Student: Which surface of the target, a DUF3489 domain-containing protein from Alphaproteobacteria, does this minibinder cover?

The target is: MAKAAKTTNPETLAKEDAPTPKGPRVTKQQIMIDMLSRPEGATIEELAEATQWLGHTVRGAMSGALKKKLGLTITSEKEDPRGRVYRLT

The starting binder is: SALKLLERLMEYDFYRGMKFLDKLGVDNELMFYFIELSNRMYYRAYREIIESGLEDDPEFALKLVKKAMKEIRKRFKKAYKKRLKEKKKNQ

The predicted pose of the binder on its target:
């Protein structure tokens, strides 16, 4: 399994008491953009963990939304032992 | 294994859906709606297959994947029609 998204959130007990403020929530798209913007970049696995998405979903979001719809330029480089690292340029 | 082949089928269907939507010219909001919807439906199908203990039954597993594909299409069509209706109203 590429990613096990089912984890009990430690904050589950306070979920109903954590009101959604009237204002922007950090979207999964913005999470990806933020992580890809850092000098260290991100791997697919790191992005999948942060978004709680399947790995292929992360890849698709990069190619089909970030690159194609938002026009962002994403590069990648193999950086062992971490793996293939993606970055916004 | 049979489960690995189904994972690749889900991935293939997802990318074909994105390609189709890109050709339709959907905006970023609808594209991300599709992406999140697909993830949710495929993750649910994946969990059902594993929890059933029937991942080695390809007919059962394929049935669950096809159900997810239909639900994705159904919910996306509804959102897409709503967006077109809003654009027409705002002309």
């Amino acid at each position: 399994m590429a990613k096990a998204a089912k984890t009990t959130n430690p904050e589950t007990l306070a979920k109903e008491d954590a009101p959604t403020p009237k204002g922007p929530r950090v979207t999964k798209q913005q999470i990806m953009i933020d992580m890809l913007s850092r000098p260290e970049g991100a791997t697919i696995e790191e992005l999948a963990e942060a978004t709680q998405w399947l790995g292929h979903t992360v890849r698709g979001a990069m190619s089909g939304a970030l690159k194609k719809k938002l026009g962002l330029t994403i590069t990648s480089e193999k950086e062992d032992p971490r793996g293939r690292v993606y970055r916004l340029t | 294994s049979a489960l690995k082949l189904l994972e690749r089928l889900m991935e293939y269907d997802f990318y074909r859906g994105m390609k189709f939507l890109d050709k339709l010219g959907v905006d970023n909001e609808l594209m991300f709606y599709f992406i999140e919807l697909s993830n949710r439906m495929y993750y649910r199908a994946y969990r059902e297959i594993i929890e059933s203990g029937l991942e080695d039954d390809p007919e059962f597993a394929l049935k669950l994947v096809k159900k997810a594909m239909k639900e994705i299409r159904k919910r996306f069509k509804k959102a897409y029609k709503k967006r077109l209706k809003e654009k027409k109203k705002n002309q």

Tutor: Its first two helices cover a mostly helical patch: the target's Gln29 and the stretch from Trp53 to Leu70. All structures and binding effects here are computed, and none has been checked by experiment.

Student: The first step is Phe32Lys, in the binder's second helix.

Tutor: Predicted affinity decreases sharply. Phe32 lies against the target's Gln29, Trp53 and Ala65, whereas the lysine variant has no reliable placement. A charge probably suits this largely nonpolar spot poorly.

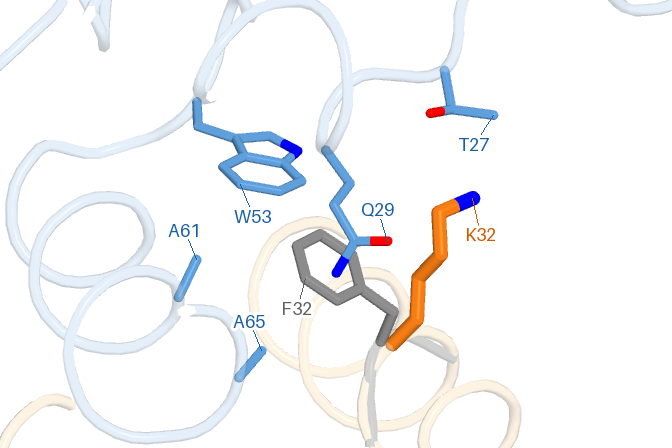
Phe32Lys near target Gln29, Trp53 and Ala65, with the old side chain gray, the new one orange and target residues blue. Dashes in these pictures mark polar contacts in a single prediction; a bond that most other predictions lack is treated as absent in the text.

Student: What about Lys74Arg, in the third helix?

Tutor: Computed binding stays about level. Neither side chain makes lasting contact with the target, and the charge is preserved.

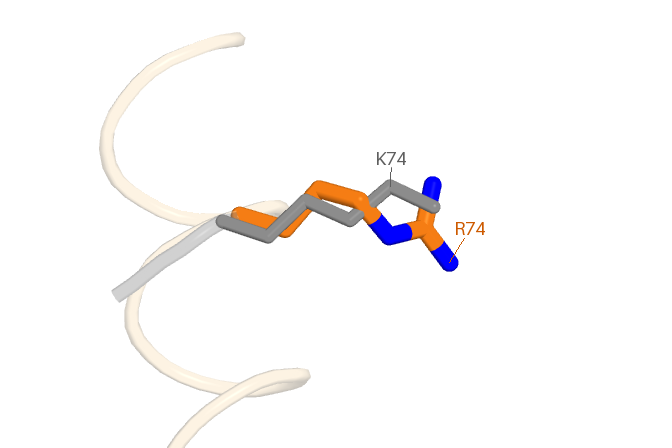
Lys74Arg, with no target residue close enough to show.

Student: And Val26Ala, in the loop after the first helix?

Tutor: It is inferior by the score. Val26 has a backbone hydrogen bond to the target's Lys69. Alanine has the same backbone, yet its binding mode is uncertain, so valine's bulk may help shape the loop.

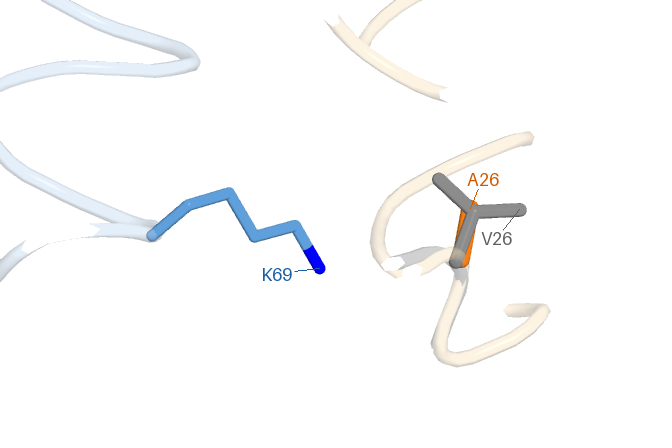
Val26Ala beside target Lys69.

Student: How does Glu11Asp fare in the first helix?

Tutor: Computed binding goes down. Glu11 rests on the target's His56, and the variant cannot be placed dependably. Aspartate may be too short, and it favors helices less.

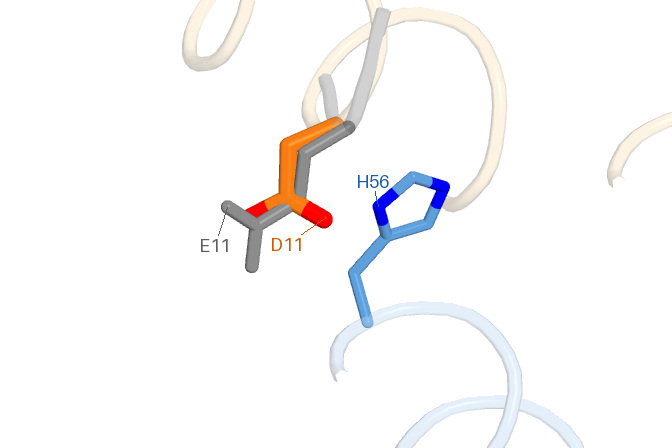
Glu11Asp beside target His56.

Student: What does Val26Ser do?

Tutor: Predicted affinity decreases a lot, and the bond to target Lys69 can no longer be assumed. Small, polar serine fares worse than alanine, consistent with the loop needing nonpolar bulk.

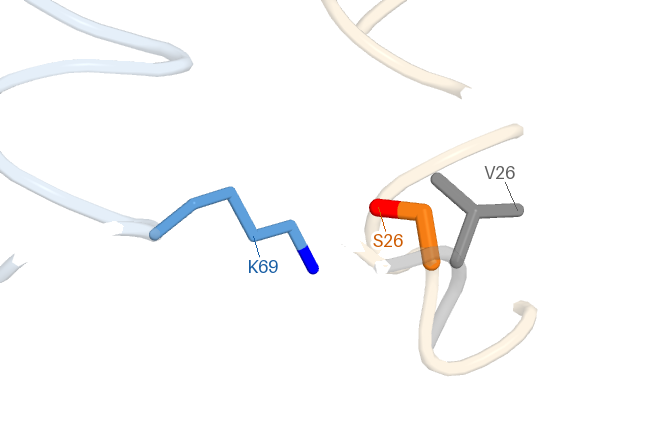
Val26Ser beside target Lys69.

Student: And Met18Asn, in the first helix?

Tutor: It is far inferior by the score, with no trustworthy complex. Met18 covers the target's Gly60 and Gly64. Glycines leave the helix backbone exposed, and a long nonpolar side chain probably covers it better than short, polar asparagine.

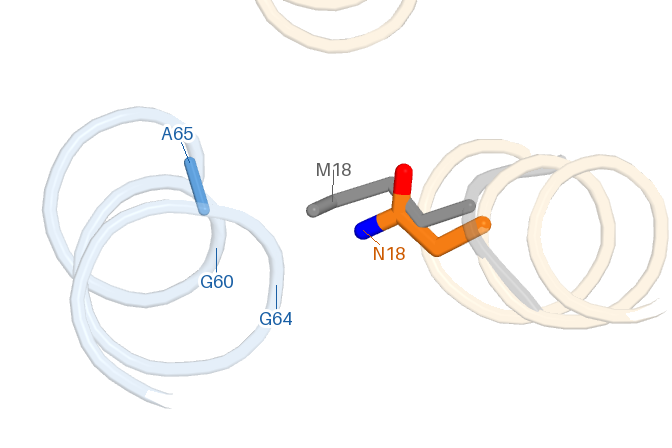
Met18Asn facing target Gly60, Gly64 and Ala65.

Student: What happens with Glu11Lys and Asn39Asp together?

Tutor: Predicted affinity increases, and this becomes the current lead. Lys11 still rests on target His56. Like asparagine, Asp39 touches target Trp53 and Thr57 and hydrogen-bonds to Thr57 and the Leu54 backbone. The binder shifts, bringing its Tyr15 onto His56 and its Tyr42 onto Leu54. Aspartate may accept those bonds more strongly, but neither edit can be credited separately.

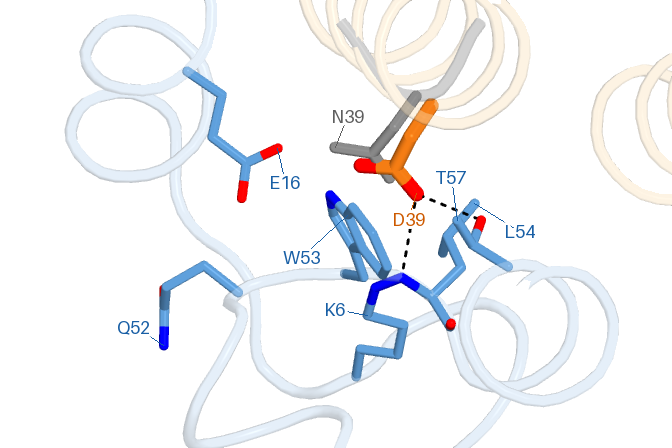
Asn39Asp near target Trp53, Leu54 and Thr57.

Student: Next is Arg47Val, further along the second helix.

Tutor: Computed binding goes down steeply. Arg47 forms a salt bridge with Asp17, near the target's N-terminus. Valine cannot do that and favors helices less, which may explain why no clear binding mode emerges.

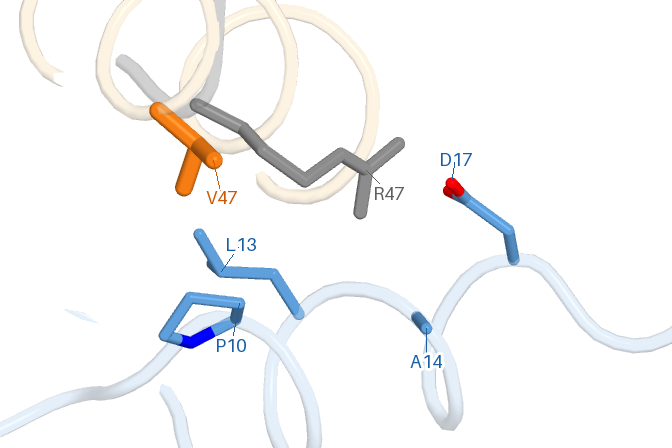
Arg47Val near target Leu13, Ala14 and Asp17.

Student: And Phe14Met paired with Arg47Leu?

Tutor: The pair is far inferior by the score, and its placement is doubtful. The binder gives up both the Asp17 salt bridge and the ring covering target His56, Thr57 and Gly60. Either loss could be responsible.

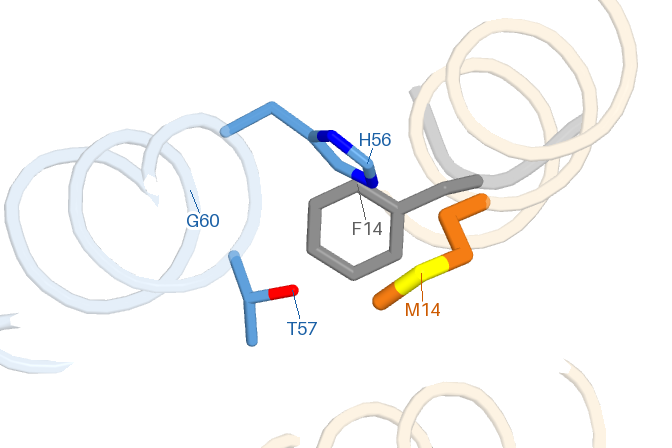
Phe14Met facing target His56, Thr57 and Gly60.

Student: How about Lys11Pro with Arg40Lys?

Tutor: Predicted affinity decreases greatly, leaving no credible complex. In the current lead, Lys11 touches target His56 and Arg40 forms a salt bridge with target Asp17. Proline may disrupt the first helix, though this step cannot separate the edits.

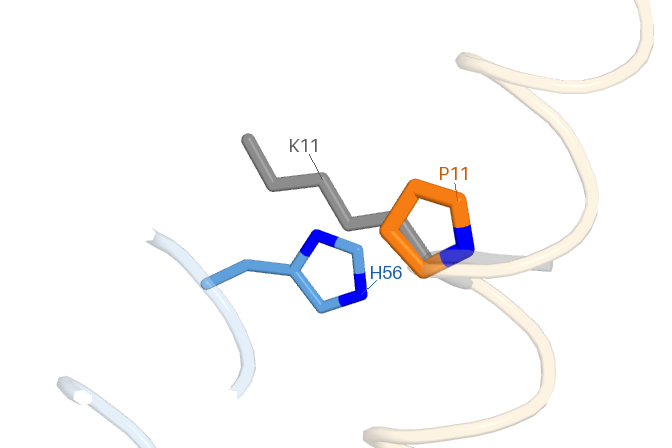
Lys11Pro beside target His56.

Student: What about Ile35Leu, in the second helix?

Tutor: Computed binding goes down. Leucine keeps isoleucine's contacts with target Trp53 and Ala61 and adds Thr57, but the binder moves. Its Glu36 gains a salt bridge to Lys28 and a hydrogen bond to Trp53, while its Tyr15, Met31 and Tyr42 lose His56, Lys69 and Leu54, respectively. The different branching may seat the whole helix less well.

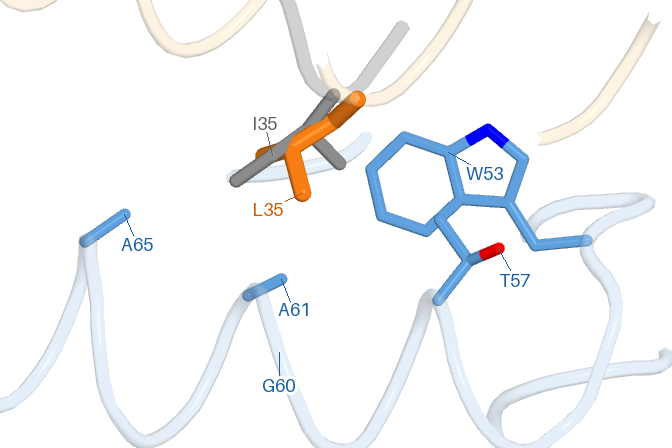
Ile35Leu among target Trp53, Thr57 and Ala61.

Student: And Met31Glu together with Arg40Lys?

Tutor: They are much inferior by the score, with no dependable placement. Met31 lies along the target's Lys69. Glutamate might pair with that charge, but it sacrifices nonpolar packing. Arg40's bridge to target Asp17 may also suffer, so the cause is unresolved.

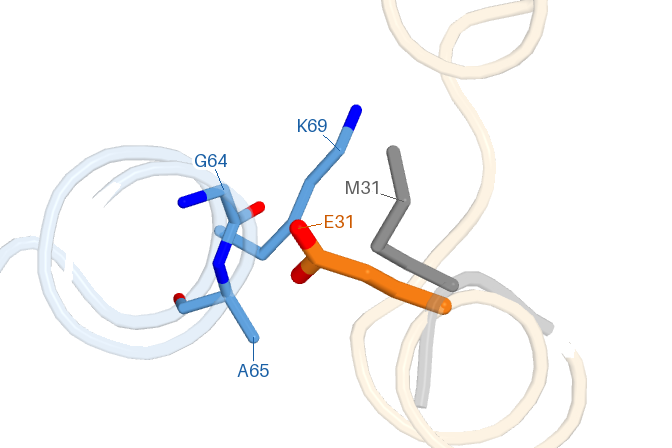
Met31Glu near target Gly64, Ala65 and Lys69.

Student: What comes of Tyr43Arg, in the second helix?

Tutor: Computed binding goes up, and Arg43 joins Lys11 and Asp39 in the current lead. Tyrosine touches target Thr8, Leu13 and Leu54 and hydrogen-bonds to the Leu54 backbone; arginine keeps just the Leu54 packing. The binder shifts, its Tyr15 trading His56 for Gly60 and its Tyr42 leaving Leu54. These contacts do not readily explain the gain.

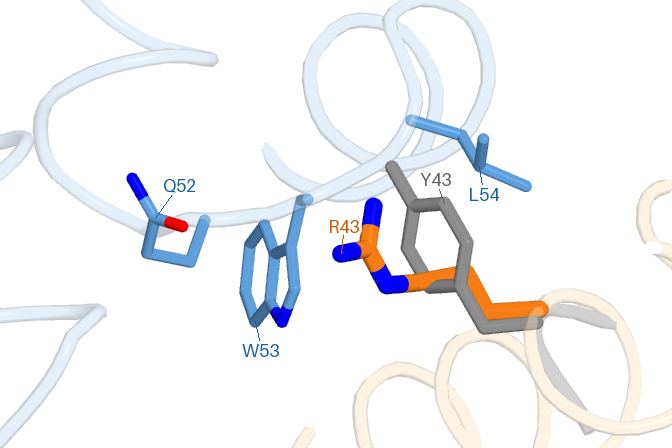
Tyr43Arg beside target Gln52, Trp53 and Leu54.

Student: And Leu30Ile with Arg43Ser?

Tutor: Predicted affinity decreases. Binder position 30 has no persistent target contact either way, while serine only grazes the target's Leu54 and the binder shifts. Losing arginine's reach is a plausible cause, though Leu30Ile could contribute.

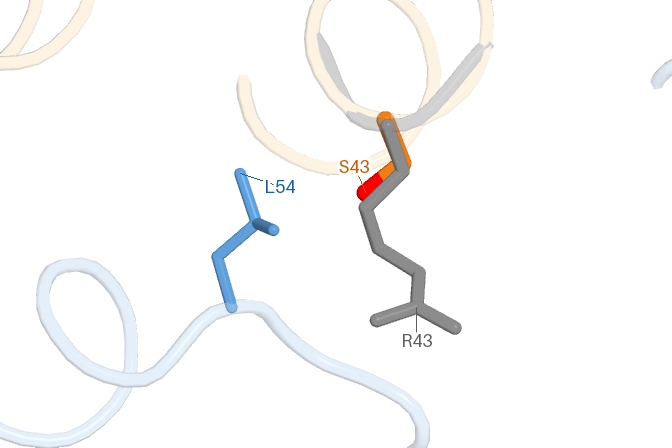
Arg43Ser beside target Leu54.

Student: What does Phe32Met give?

Tutor: It is far superior by the score and is carried into the current lead. Phenylalanine by now touches target Lys28, Gln29 and Trp53; methionine keeps the latter two and reaches Ala65, while binder Ile35 loses Trp53. A flexible, uncharged chain may fit here better than either a rigid ring or lysine.

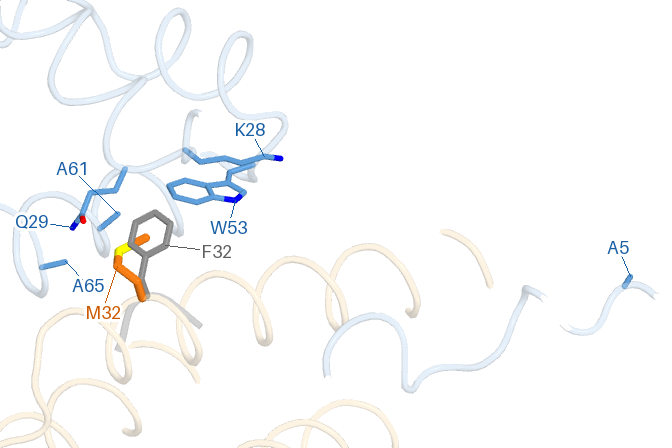
Phe32Met among target Lys28, Gln29, Trp53 and Ala65.

Student: And Arg40Lys alone?

Tutor: Predicted affinity is essentially unchanged, so Arg40 stays. Neither residue holds a target contact now. That says little about the earlier pairs, when Arg40 still reached target Asp17.

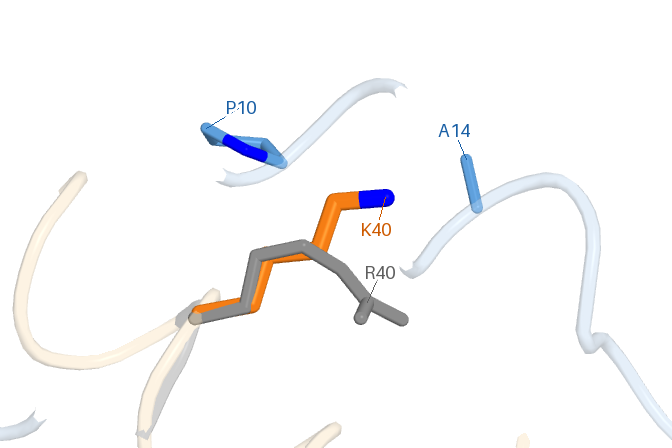
Arg40Lys near target Pro10 and Ala14.

Student: How do Asp22Phe and Arg75Leu fare?

Tutor: Computed binding goes down heavily, and the placement becomes uncertain. Asp22, in the first helix, forms salt bridges with target Lys68 and Lys69, which phenylalanine cannot. That is the likelier cause, since Arg75 has no regular target contact, but an effect on the fold remains possible.

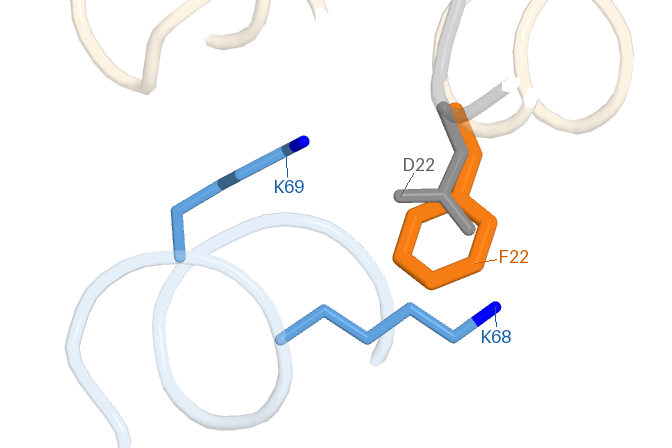
Asp22Phe facing target Lys68 and Lys69.

Student: What about Met10Phe, in the first helix?

Tutor: It roughly ties by the score and is not kept. Neither side chain stays against the target. Elsewhere, binder Asp39 gains packing on Leu54, while binder Tyr15 loses its packing and hydrogen bond with Gly60.

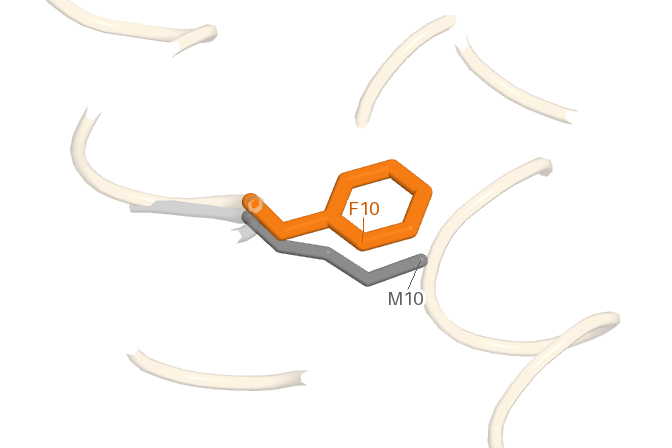
Met10Phe, with no target residue within view.

Student: And Glu36Lys, in the second helix?

Tutor: Predicted affinity decreases markedly, with no convincing complex. Glu36 rests on the target's Trp53, and reversing its charge may repel the nearby target Lys28.

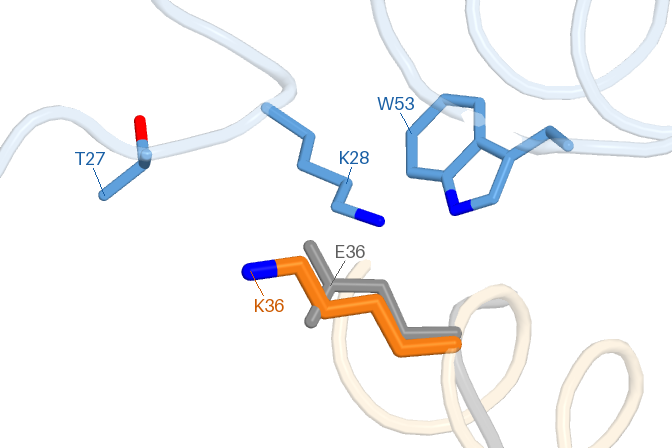
Glu36Lys near target Thr27, Lys28 and Trp53.

Student: Which design comes out best overall?

Tutor: The one carrying Glu11Lys, Phe32Met, Asn39Asp and Tyr43Arg. It is far superior to the start by the score, and its interface is predicted with confidence.

Its sequence is: SALKLLERLMKYDFYRGMKFLDKLGVDNELMMYFIELSDRMYRRAYREIIESGLEDDPEFALKLVKKAMKEIRKRFKKAYKKRLKEKKKNQ

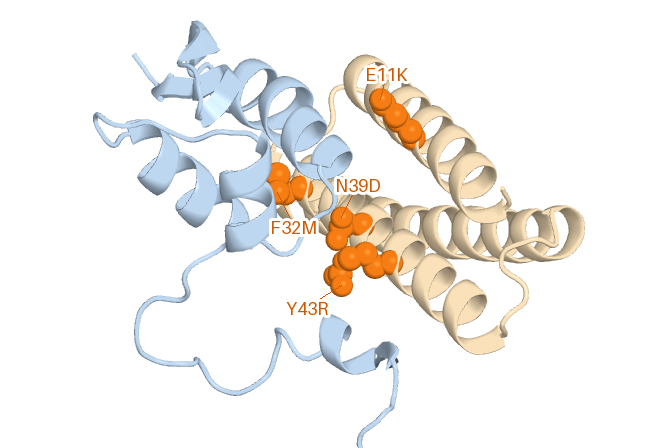
The final complex, with the target pale blue, the binder pale orange and the changed side chains as orange spheres.

Student: So what does this target want from a binder?

Tutor: The predictions favor nonpolar cover for the target helix around Gly60, from binder Phe14, Tyr15, Met18 and Ile35, plus flexible Met32 against Gln29, Trp53 and Ala65. At one end, binder Asp22 pairs with Lys68 and Lys69, Met31 and the Val26 backbone meet Lys69, and Asn28 hydrogen-bonds to Gln29. At the other, binder Asp39 hydrogen-bonds to Thr57 and the Leu54 backbone, Glu36 rests on Trp53, and long side chains suit the edges: Lys11 on His56, and Arg43 on Leu54 and the Gln52 backbone.

They disfavor lysine at binder positions 32 and 36, small residues at 26, short polar ones at 11 and 18, leucine at 35 and valine at 47. The cases against proline at 11, methionine at 14, phenylalanine at 22, glutamate at 31 and serine at 43 are less certain, because each comes with a second edit.